Biochemist: The target is a FimD/PapC C-terminal domain-containing protein from Enterobacter agglomerans: MPTAGAIIPVKFKIRVGAKAIITLLQPDSTKVPFGSVVRISSDSGNEGIVDNDGKVYMSGLPPEGNLTVIGKTQSLKCPYHLIKNDEAHGLNFFTAKCK

The starting antibody Fv, numbered sequentially along each chain (H: heavy, L: light, target residues unprefixed), is: VH: EVQLVESGGGLVQPKGSLKLSCAASGFTSSNDAGNWVRQAPGKGLEWVARIAGELENYATYYADSVKDRFTISRDDSQSMLYLQMNNLKTEDTAMYYCVRQIVIEGEGYTIEDGFYWGQGTLVTVSA VL: DIQMTQSTSSLSASLGDRVTISCRASQDIFEALNWYQQKPDGTVKVLIYYANRLQSGVPSRFSGSGSGTDYSLTISNLEQEDIATYFCQQVFRLPLTFGGGTKLEIK

Backbone model:
Amino acid sequence: MPTAGAIIPVKFKIRVGAKAIITLLQPDSTKVPFGSVVRISSDSGNEGIVDNDGKVYMSGLPPEGNLTVIGKTQSLKCPYHLIKNDEAHGLNFFTAKCK
Amino acid sequence: EVQLVESGGGLVQPKGSLKLSCAASGFTSSNDAGNWVRQAPGKGLEWVARIAGELENYATYYADSVKDRFTISRDDSQSMLYLQMNNLKTEDTAMYYCVRQIVIEGEGYTIEDGFYWGQGTLVTVSA
Amino acid sequence: DIQMTQSTSSLSASLGDRVTISCRASQDIFEALNWYQQKPDGTVKVLIYYANRLQSGVPSRFSGSGSGTDYSLTISNLEQEDIATYFCQQVFRLPLTFGGGTKLEIK
């Protein structure tokens, strides 16, 4: 049975937004610890894990917003604004200092 | 456009010291990262040292081969990057390149941008 | 440490050819890879940064591609001035390691 064109799904793109490798810094400018969980505040299912160099891969990033680093006693909020972010540039590399 | 010029290379005896300088012109930032890269005669390229920008509290990093002998530093008021080399060995003989990674700044964040290289300065360590 | 391998150390080609130089990382480097041209006099020029971004002032016949562990530099319409050694470097994680280089010669 032909289903020409009916289900070709531009709509199957679950997350719209930038892709980035983000270096996360604690308030004292040291890197966020290995194994820390990071979430986009507006999309709680969108999370990443910080590596042994303070880096996390995230996709579906809004052009500006906050990341939340989940802490054992206190979470960190890491604001960012991707001034030159567009989809044509692919992967973004930035460093954010959390508060 | 950023331009980098290294200086301070020359002939030095083993266990001696030498200080390399790298002057930057063009737009630079306290959040740019500085690096030194070297190439021994007939060999490939080797990363030597890095100094991070202000957001990372100017953290410094060294290759194992130079750790505890070399010190990277910067003077942003003069747009300078330095490499102090102590206890030099014959295997430190190389062309030394200054490499700068520039950034786009925001409040509490930096976005990585392009890379620039100097022309190199030759260091010869020979008895 | 992340090891960078350029499996071809030397390459001969004719003027006008399209050549591709490969670079492989020992682990995912997330497109944090630069391509450099080193001329015989030792000067080094940045061609491509972050896998596929053309450095300002570099001719459009140079392009970069790849993801994960596998990356390439392509030179279309080879010119005499392209005689050089080409290096890749990962800029993802310290130490910032280089490939061994690919020397390009014109027949």
């Amino acid at each position: 049975m032909p289903t020409a064109g009916a289900i070709i799904p531009v709509k199957f793109k679950i997350r719209v937004g930038a892709k980035a490798i983000i270096t996360l810094l604690q308030p004292d400018s040291t890197k966020v610890p290995f194994g820390s969980v990071v979430r986009i505040s507006s999309d709680s299912g969108n999370e990443g894990i910080v590596d042994n160099d303070g880096k996390v891969y995230m996709s579906g990033l809004p052009p500006e917003g906050n990341l939340t680093v989940i802490g054992k006693t206190q979470s960190l909020k890491c604001p960012y604004h991707l001034i030159k972010n567009d989809e044509a540039h692919g992967l973004n590399f930035f460093t954010a200092k959390c508060k | 456009e950023v331009q980098l010029v290294e200086s301070g290379g020359g002939l030095v005896q083993p266990k001696g010291s030498l200080k390399l300088s790298c002057a930057a012109s063009g737009f630079t930032s306290s959040n740019d990262a500085g690096n030194w890269v070297r190439q021994a005669p007939g060999k490939g390229l080797e990363w030597v040292a890095r100094i991070a920008g202000e957001l990372e509290n100017y953290a410094t990093y060294y290759a194992d081969s130079v750790k505890d002998r070399f010190t990277i530093s910067r003077d942003d008021s003069q747009s300078m990057l330095y490499l102090q080399m102590n206890n030099l060995k014959t295997e430190d003989t190389a062309m030394y390149y200054c490499v700068r990674q520039i950034v786009i700044e925001g409040e509490g964040y930096t976005i990585e941008d392009g890379f620039y290289w100097g022309q190199g300065t030759l260091v010869t360590v020979s008895a | 440490d992340i090891q960078m391998t350029q499996s071809t150390s030397s390459l001969s080609a004719s003027l006008g050819d399209r050549v591709t130089i490969s670079c492989r990382a020992s682990q995912d480097i997330f497109e944090a890879l630069n391509w450099y041209q080193q001329k015989p006099d030792g000067t080094v020029k940045v061609l491509i940064y972050y896998a596929n971004r053309l450095q300002s002032g570099v001719p459009s016949r140079f392009s970069g591609s790849g993801s994960g562990t596998d990356y390439s530099l392509t030179i279309s319409n080879l010119e005499q001035e392209d005689i050089a050694t080409y290096f890749c470097q990962q800029v993802f994680r310290l130490p910032l390691t280089f490939g061994g280089g690919t020397k390009l010669e014109i027949k």

Structural biologist: All structures and binding changes here are computed, not measured at the bench.

Biochemist: What do H:E56N, L:R53I and L:R93N do together?

Structural biologist: They are predicted to diminish binding sharply, and no reliable pose emerges. In the template, H:Glu56 lies against Leu25, L:Arg53 hydrogen-bonds to the Leu91 backbone, and L:Arg93 forms a salt bridge with Asp51. Losing both arginines may be costly beside this target's aspartates.

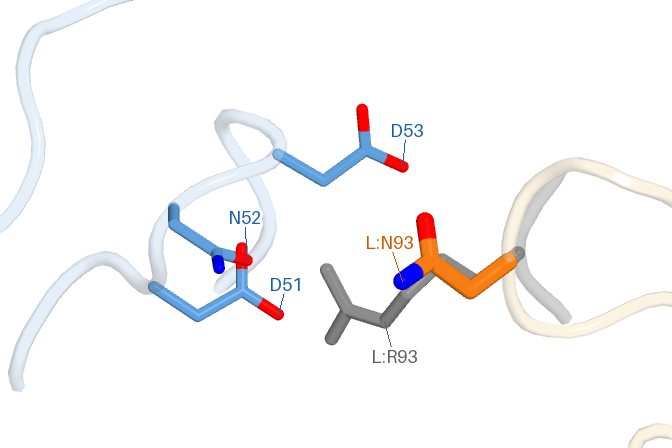
L:R93N overlaid on the template's pose near Asp51, Asn52 and Asp53, with the old side chain gray, the new orange and target residues blue. Throughout, dashed lines are the polar contacts of just the one model drawn; the discussion ignores those that don't recur across predictions.

Biochemist: How about H:L55F, H:T110D and L:Y50W?

Structural biologist: Predicted binding is again greatly diminished, with no dependable placement. The template's H:Leu55, in CDR-H2, nestles against Leu25, Thr95 and Lys97, H:Thr110 pairs backbones with Thr95, and L:Tyr50 rests on Phe93. Larger rings or a new charge could disturb these contacts.

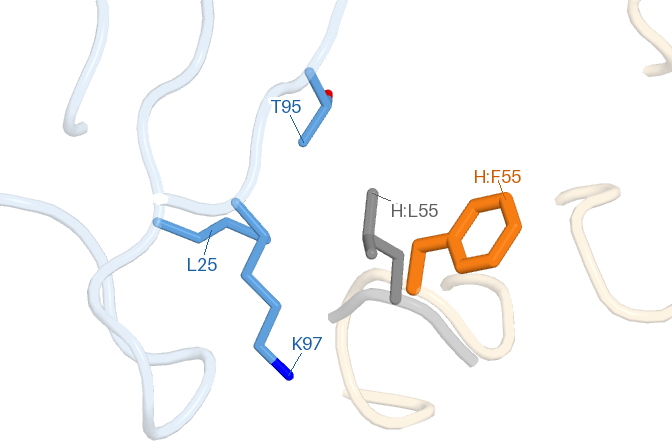
H:L55F overlaid on the template's pose beside Leu25, Thr95 and Lys97.

Biochemist: And H:L55F with L:L94T?

Structural biologist: This pair is predicted to diminish binding severely, leaving the pose uncertain. L:Leu94 has no lasting target contact, so suspicion falls on the phenylalanine, which may be too bulky for the space H:Leu55 fills.

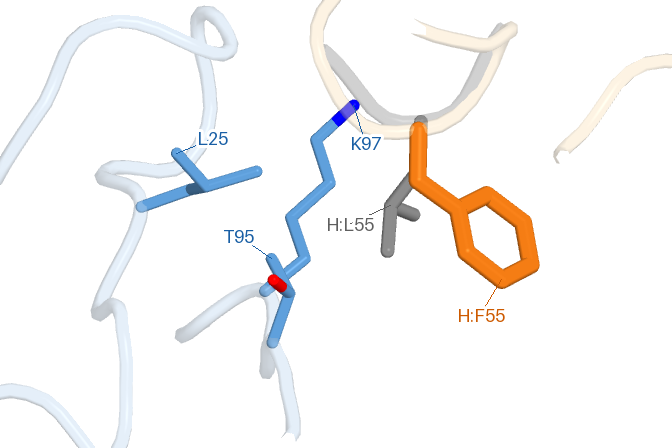
H:L55F laid onto the template's pose, with Leu25, Thr95 and Lys97.

Biochemist: What if L:L94T accompanies L:E31F?

Structural biologist: Predicted binding is essentially unchanged, so the template stays. In CDR-L1, L:Glu31 only grazes Leu91 and Phe93, whereas L:Phe31 settles against Leu91. L:Arg53 also gains a salt bridge with Asp86, without evident benefit. L:Thr94 appears tolerated, which strengthens the case against H:L55F.

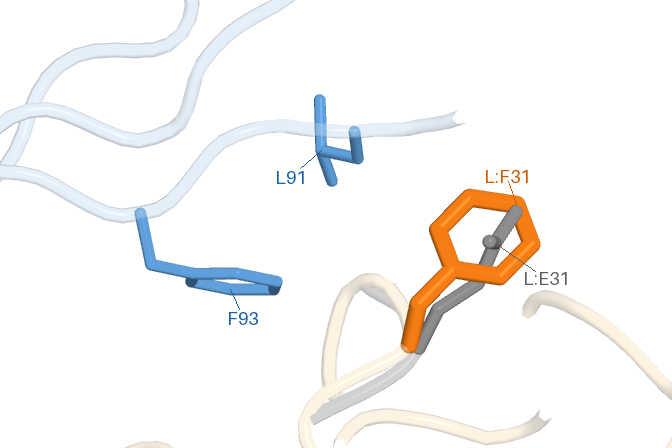
L:E31F with the target's Leu91 and Phe93.

Biochemist: How does H:L55F fare with H:E56Q and L:R53K?

Structural biologist: The variant is predicted to diminish binding drastically and has no trustworthy pose. Its other substitutions are fairly conservative, so the ring at H:55, shared with two earlier variants, is the likeliest cause.

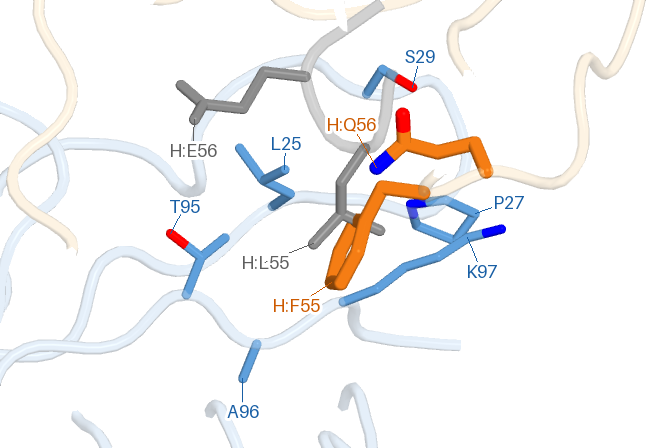
H:L55F and H:E56Q near Leu25, Ser29, Thr95 and Lys97.

Biochemist: What about H:I111F, L:R53S and L:R93T?

Structural biologist: They are predicted to diminish binding. In CDR-H3, H:Ile111 sits against Leu82 and Phe94, but the phenylalanine meets Ile83, Lys84 and Asn92 instead. L:Ser53 loses the bond to Leu91, and L:Thr93 the bridge to Asp51. New contacts elsewhere, including L:Glu31 with Lys19, apparently cannot compensate.

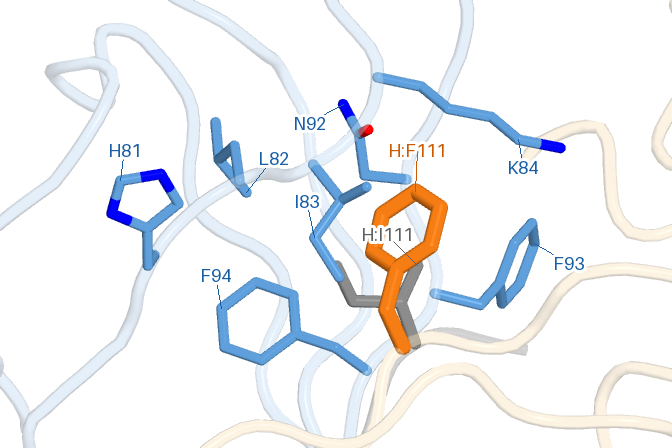
H:I111F among Leu82, Ile83, Lys84, Asn92 and Phe94.

Biochemist: And L:Y50V with L:R93N?

Structural biologist: Diminished binding is predicted here too. L:Val50 still touches Phe93, though it has less surface to offer than tyrosine. In CDR-L3, L:Asn93 gives up arginine's bonds to Asp51 and Asn52 and only skims that acidic patch, probably lacking the necessary reach and charge.

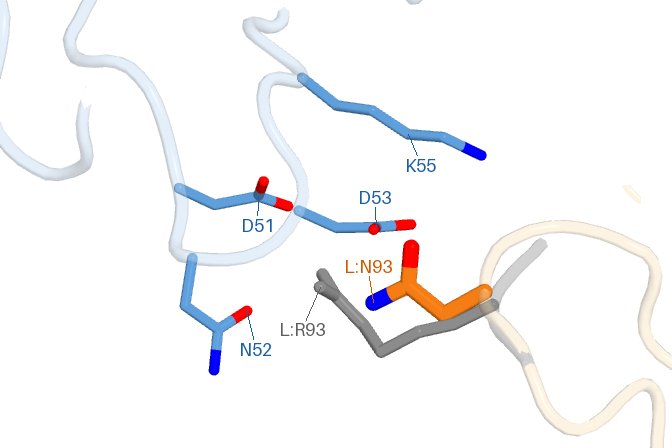
L:R93N beside Asp51, Asn52, Asp53 and Lys55.

Biochemist: What happens with H:I111K and L:R93M?

Structural biologist: The pair is predicted to diminish binding steeply, and the complex is not modelled with confidence. Lysine brings a charge to the hydrophobic spot by Leu82 and Phe94, while methionine removes the charge facing Asp51. Either could be responsible.

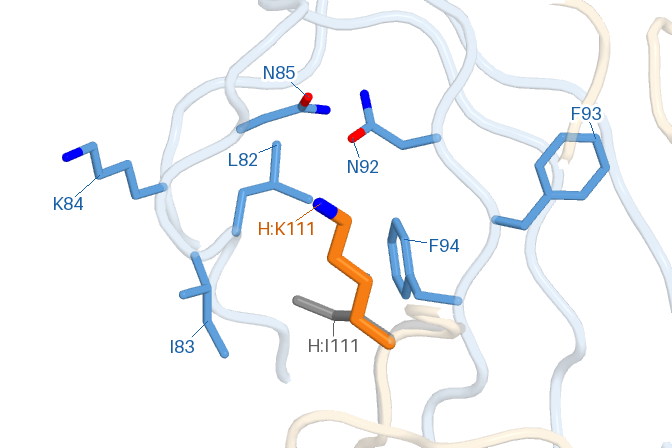
H:I111K near Leu82, Ile83, Phe93 and Phe94.

Biochemist: What of H:D113R, L:L94T and L:L96Y?

Structural biologist: These are predicted to boost binding, and the variant becomes the template. H:Asp113 has no persistent contact, but H:Arg113 forms a salt bridge with Asp86 in a target helix, and nearby H:Ile104 now meets Ile83. Neither light-chain position holds a contact before or after, so the charge reversal is the most plausible contributor, though it is not tested alone.

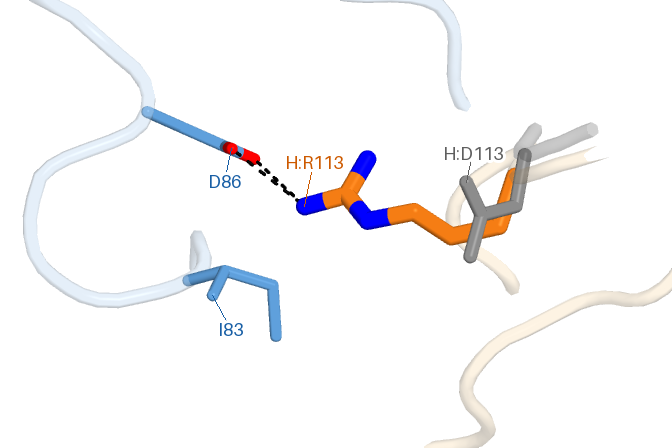
H:D113R with Ile83 and Asp86.

Biochemist: On that template, what do H:E56Q, L:F30Y and L:E31Q do?

Structural biologist: They are predicted to boost binding further, and all three are carried forward. Each keeps its partners: H:Gln56 has Leu25 and Thr95, L:Tyr30 has Ile21, and L:Gln31 has Leu91. Neutral amides may suit those leucines better than carboxylates, but the contacts explain little.

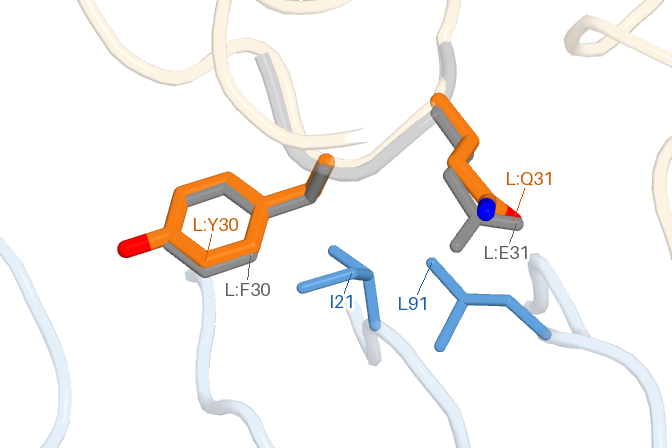
L:F30Y and L:E31Q with Ile21 and Leu91.

Biochemist: What about the reversions H:Q56E and L:T94L, plus H:E112A?

Structural biologist: Binding is predicted to diminish greatly. H:Glu56 touches the same residues as glutamine, and L:Leu94 still has no partner. H:Ala112 keeps the backbone bond to Phe93 but loses glutamate's packing against it. Both H:Arg113 and L:Arg53 lose their bridges to Asp86, so H:Glu112 may help organize this region.

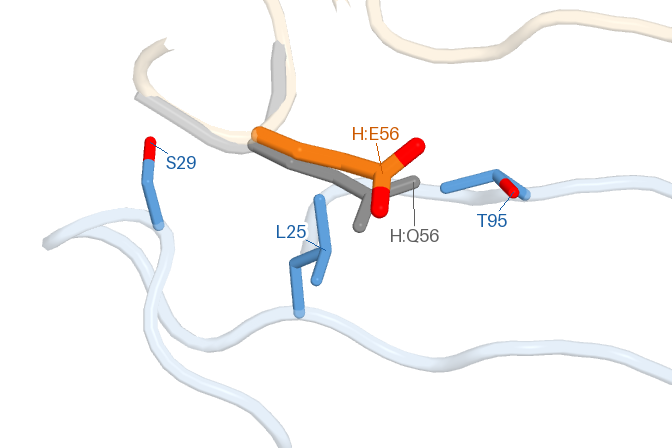
H:Q56E near Leu25, Ser29 and Thr95.

Biochemist: And H:T110L with L:Y50K?

Structural biologist: The prediction is for much diminished binding, although the local contacts survive. H:Leu110 retains the backbone bond to Thr95 and adds packing, L:Lys50 still touches Phe93, and H:Leu55 slips off Leu25. Threonine may better support strand pairing, and tyrosine may better suit an aromatic neighbor.

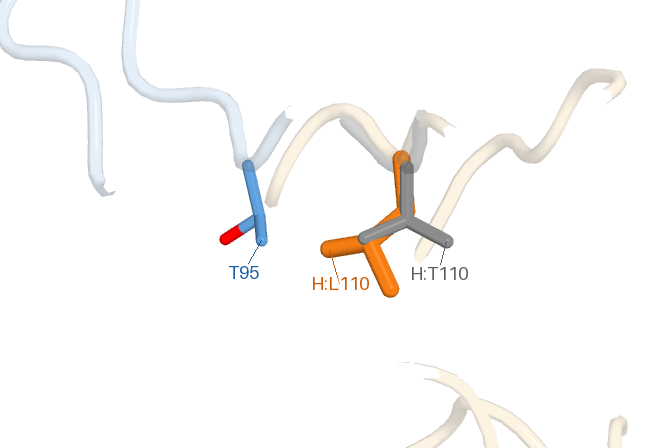
H:T110L beside Thr95.

Biochemist: How do H:Q56L and H:I111F fare?

Structural biologist: Together they are predicted to diminish binding substantially. H:Leu56 keeps Leu25 but loses Thr95, and H:Leu55 loses Leu25. H:Phe111 adds His81 to isoleucine's partners, yet both variants with this ring fare worse, suggesting that shape matters more than extra contact.

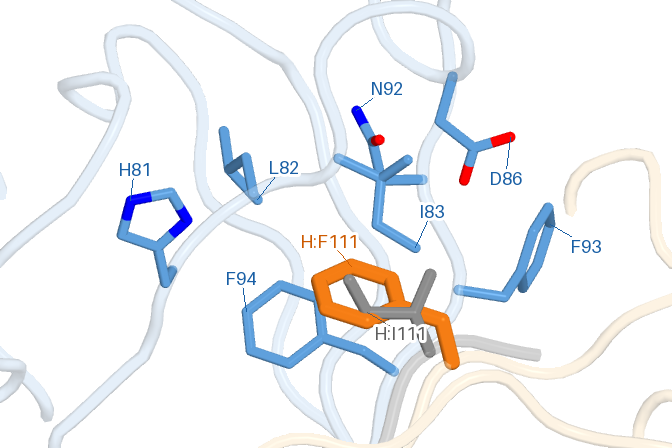
H:I111F with His81, Leu82, Ile83 and Phe94.

Biochemist: What about H:L55V, L:Y50E and L:R93Y?

Structural biologist: They are predicted to diminish binding heavily, with no credible pose. Valine may fall short of Leu25, glutamate puts a charge beside Phe93, and tyrosine cannot form the salt bridge with Asp51. These effects cannot be separated.

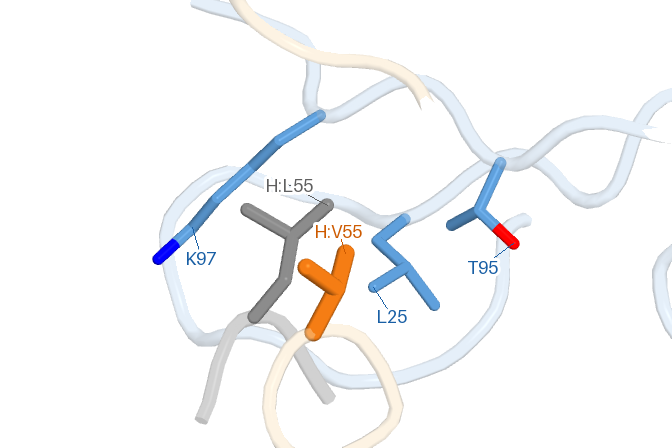
H:L55V with Leu25, Thr95 and Lys97.

Biochemist: And H:L55I with L:Y30W?

Structural biologist: This pair is predicted to boost binding and becomes the template. H:Ile55 preserves leucine's packing on Leu25, Thr95 and Lys97 and its backbone bond to Ser29. L:Trp30 keeps Ile21 and also reaches Tyr57. The wider ring may explain the gain, though neither substitution is isolated.

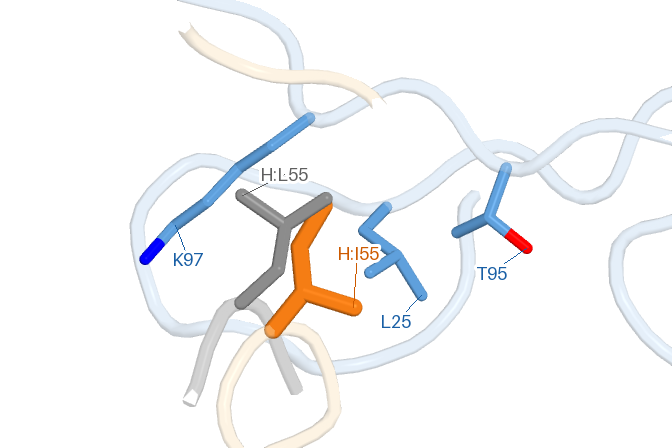
H:L55I against Leu25, Thr95 and Lys97.

Biochemist: Which design is best overall?

Structural biologist: That last variant, which has a confidently modelled interface and is predicted to bind far better than the start. It carries H:L55I, H:E56Q, H:D113R, L:F30W, L:E31Q, L:L94T and L:L96Y: VH: EVQLVESGGGLVQPKGSLKLSCAASGFTSSNDAGNWVRQAPGKGLEWVARIAGEIQNYATYYADSVKDRFTISRDDSQSMLYLQMNNLKTEDTAMYYCVRQIVIEGEGYTIERGFYWGQGTLVTVSA VL: DIQMTQSTSSLSASLGDRVTISCRASQDIWQALNWYQQKPDGTVKVLIYYANRLQSGVPSRFSGSGSGTDYSLTISNLEQEDIATYFCQQVFRTPYTFGGGTKLEIK

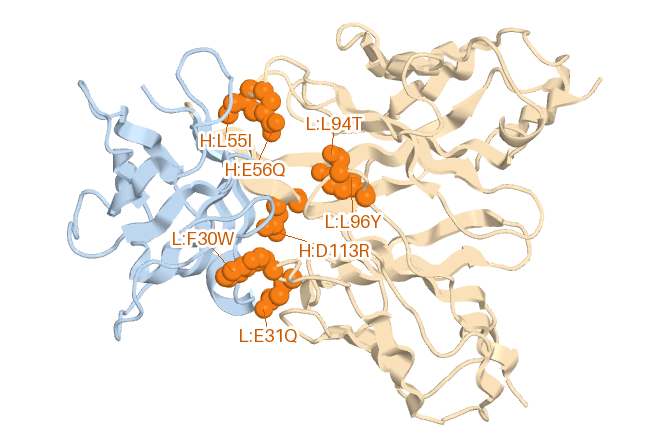
The final complex, with the target pale blue, the binder pale orange and side chains that differ from the start as orange spheres.

Biochemist: What does this target want from a binder?

Structural biologist: The predictions favor a CDR-H3 that pairs with the target's strand through the backbones of H:Gly108, H:Thr110 and H:Glu112, bonded to Lys97, Thr95 and Phe93. Beside it, H:Tyr109 covers Tyr80, His81 and Ala96, and H:Ile111 fits Leu82, Ile83 and Phe94. They also favor leucine or isoleucine at H:55, a large aromatic at L:30, tyrosine at L:50, and perhaps glutamine at H:56 and L:31. Arginines suit the acidic patches, with H:113 and L:53 facing Asp86 and L:93 facing Asp51 and Asp53.

They disfavor phenylalanine at H:55 or H:111, charges at H:111 or L:50, replacing H:Thr110 or H:Glu112, and removing the light-chain arginines at L:53 and L:93. Since every variant combines substitutions, each of these preferences remains an inference.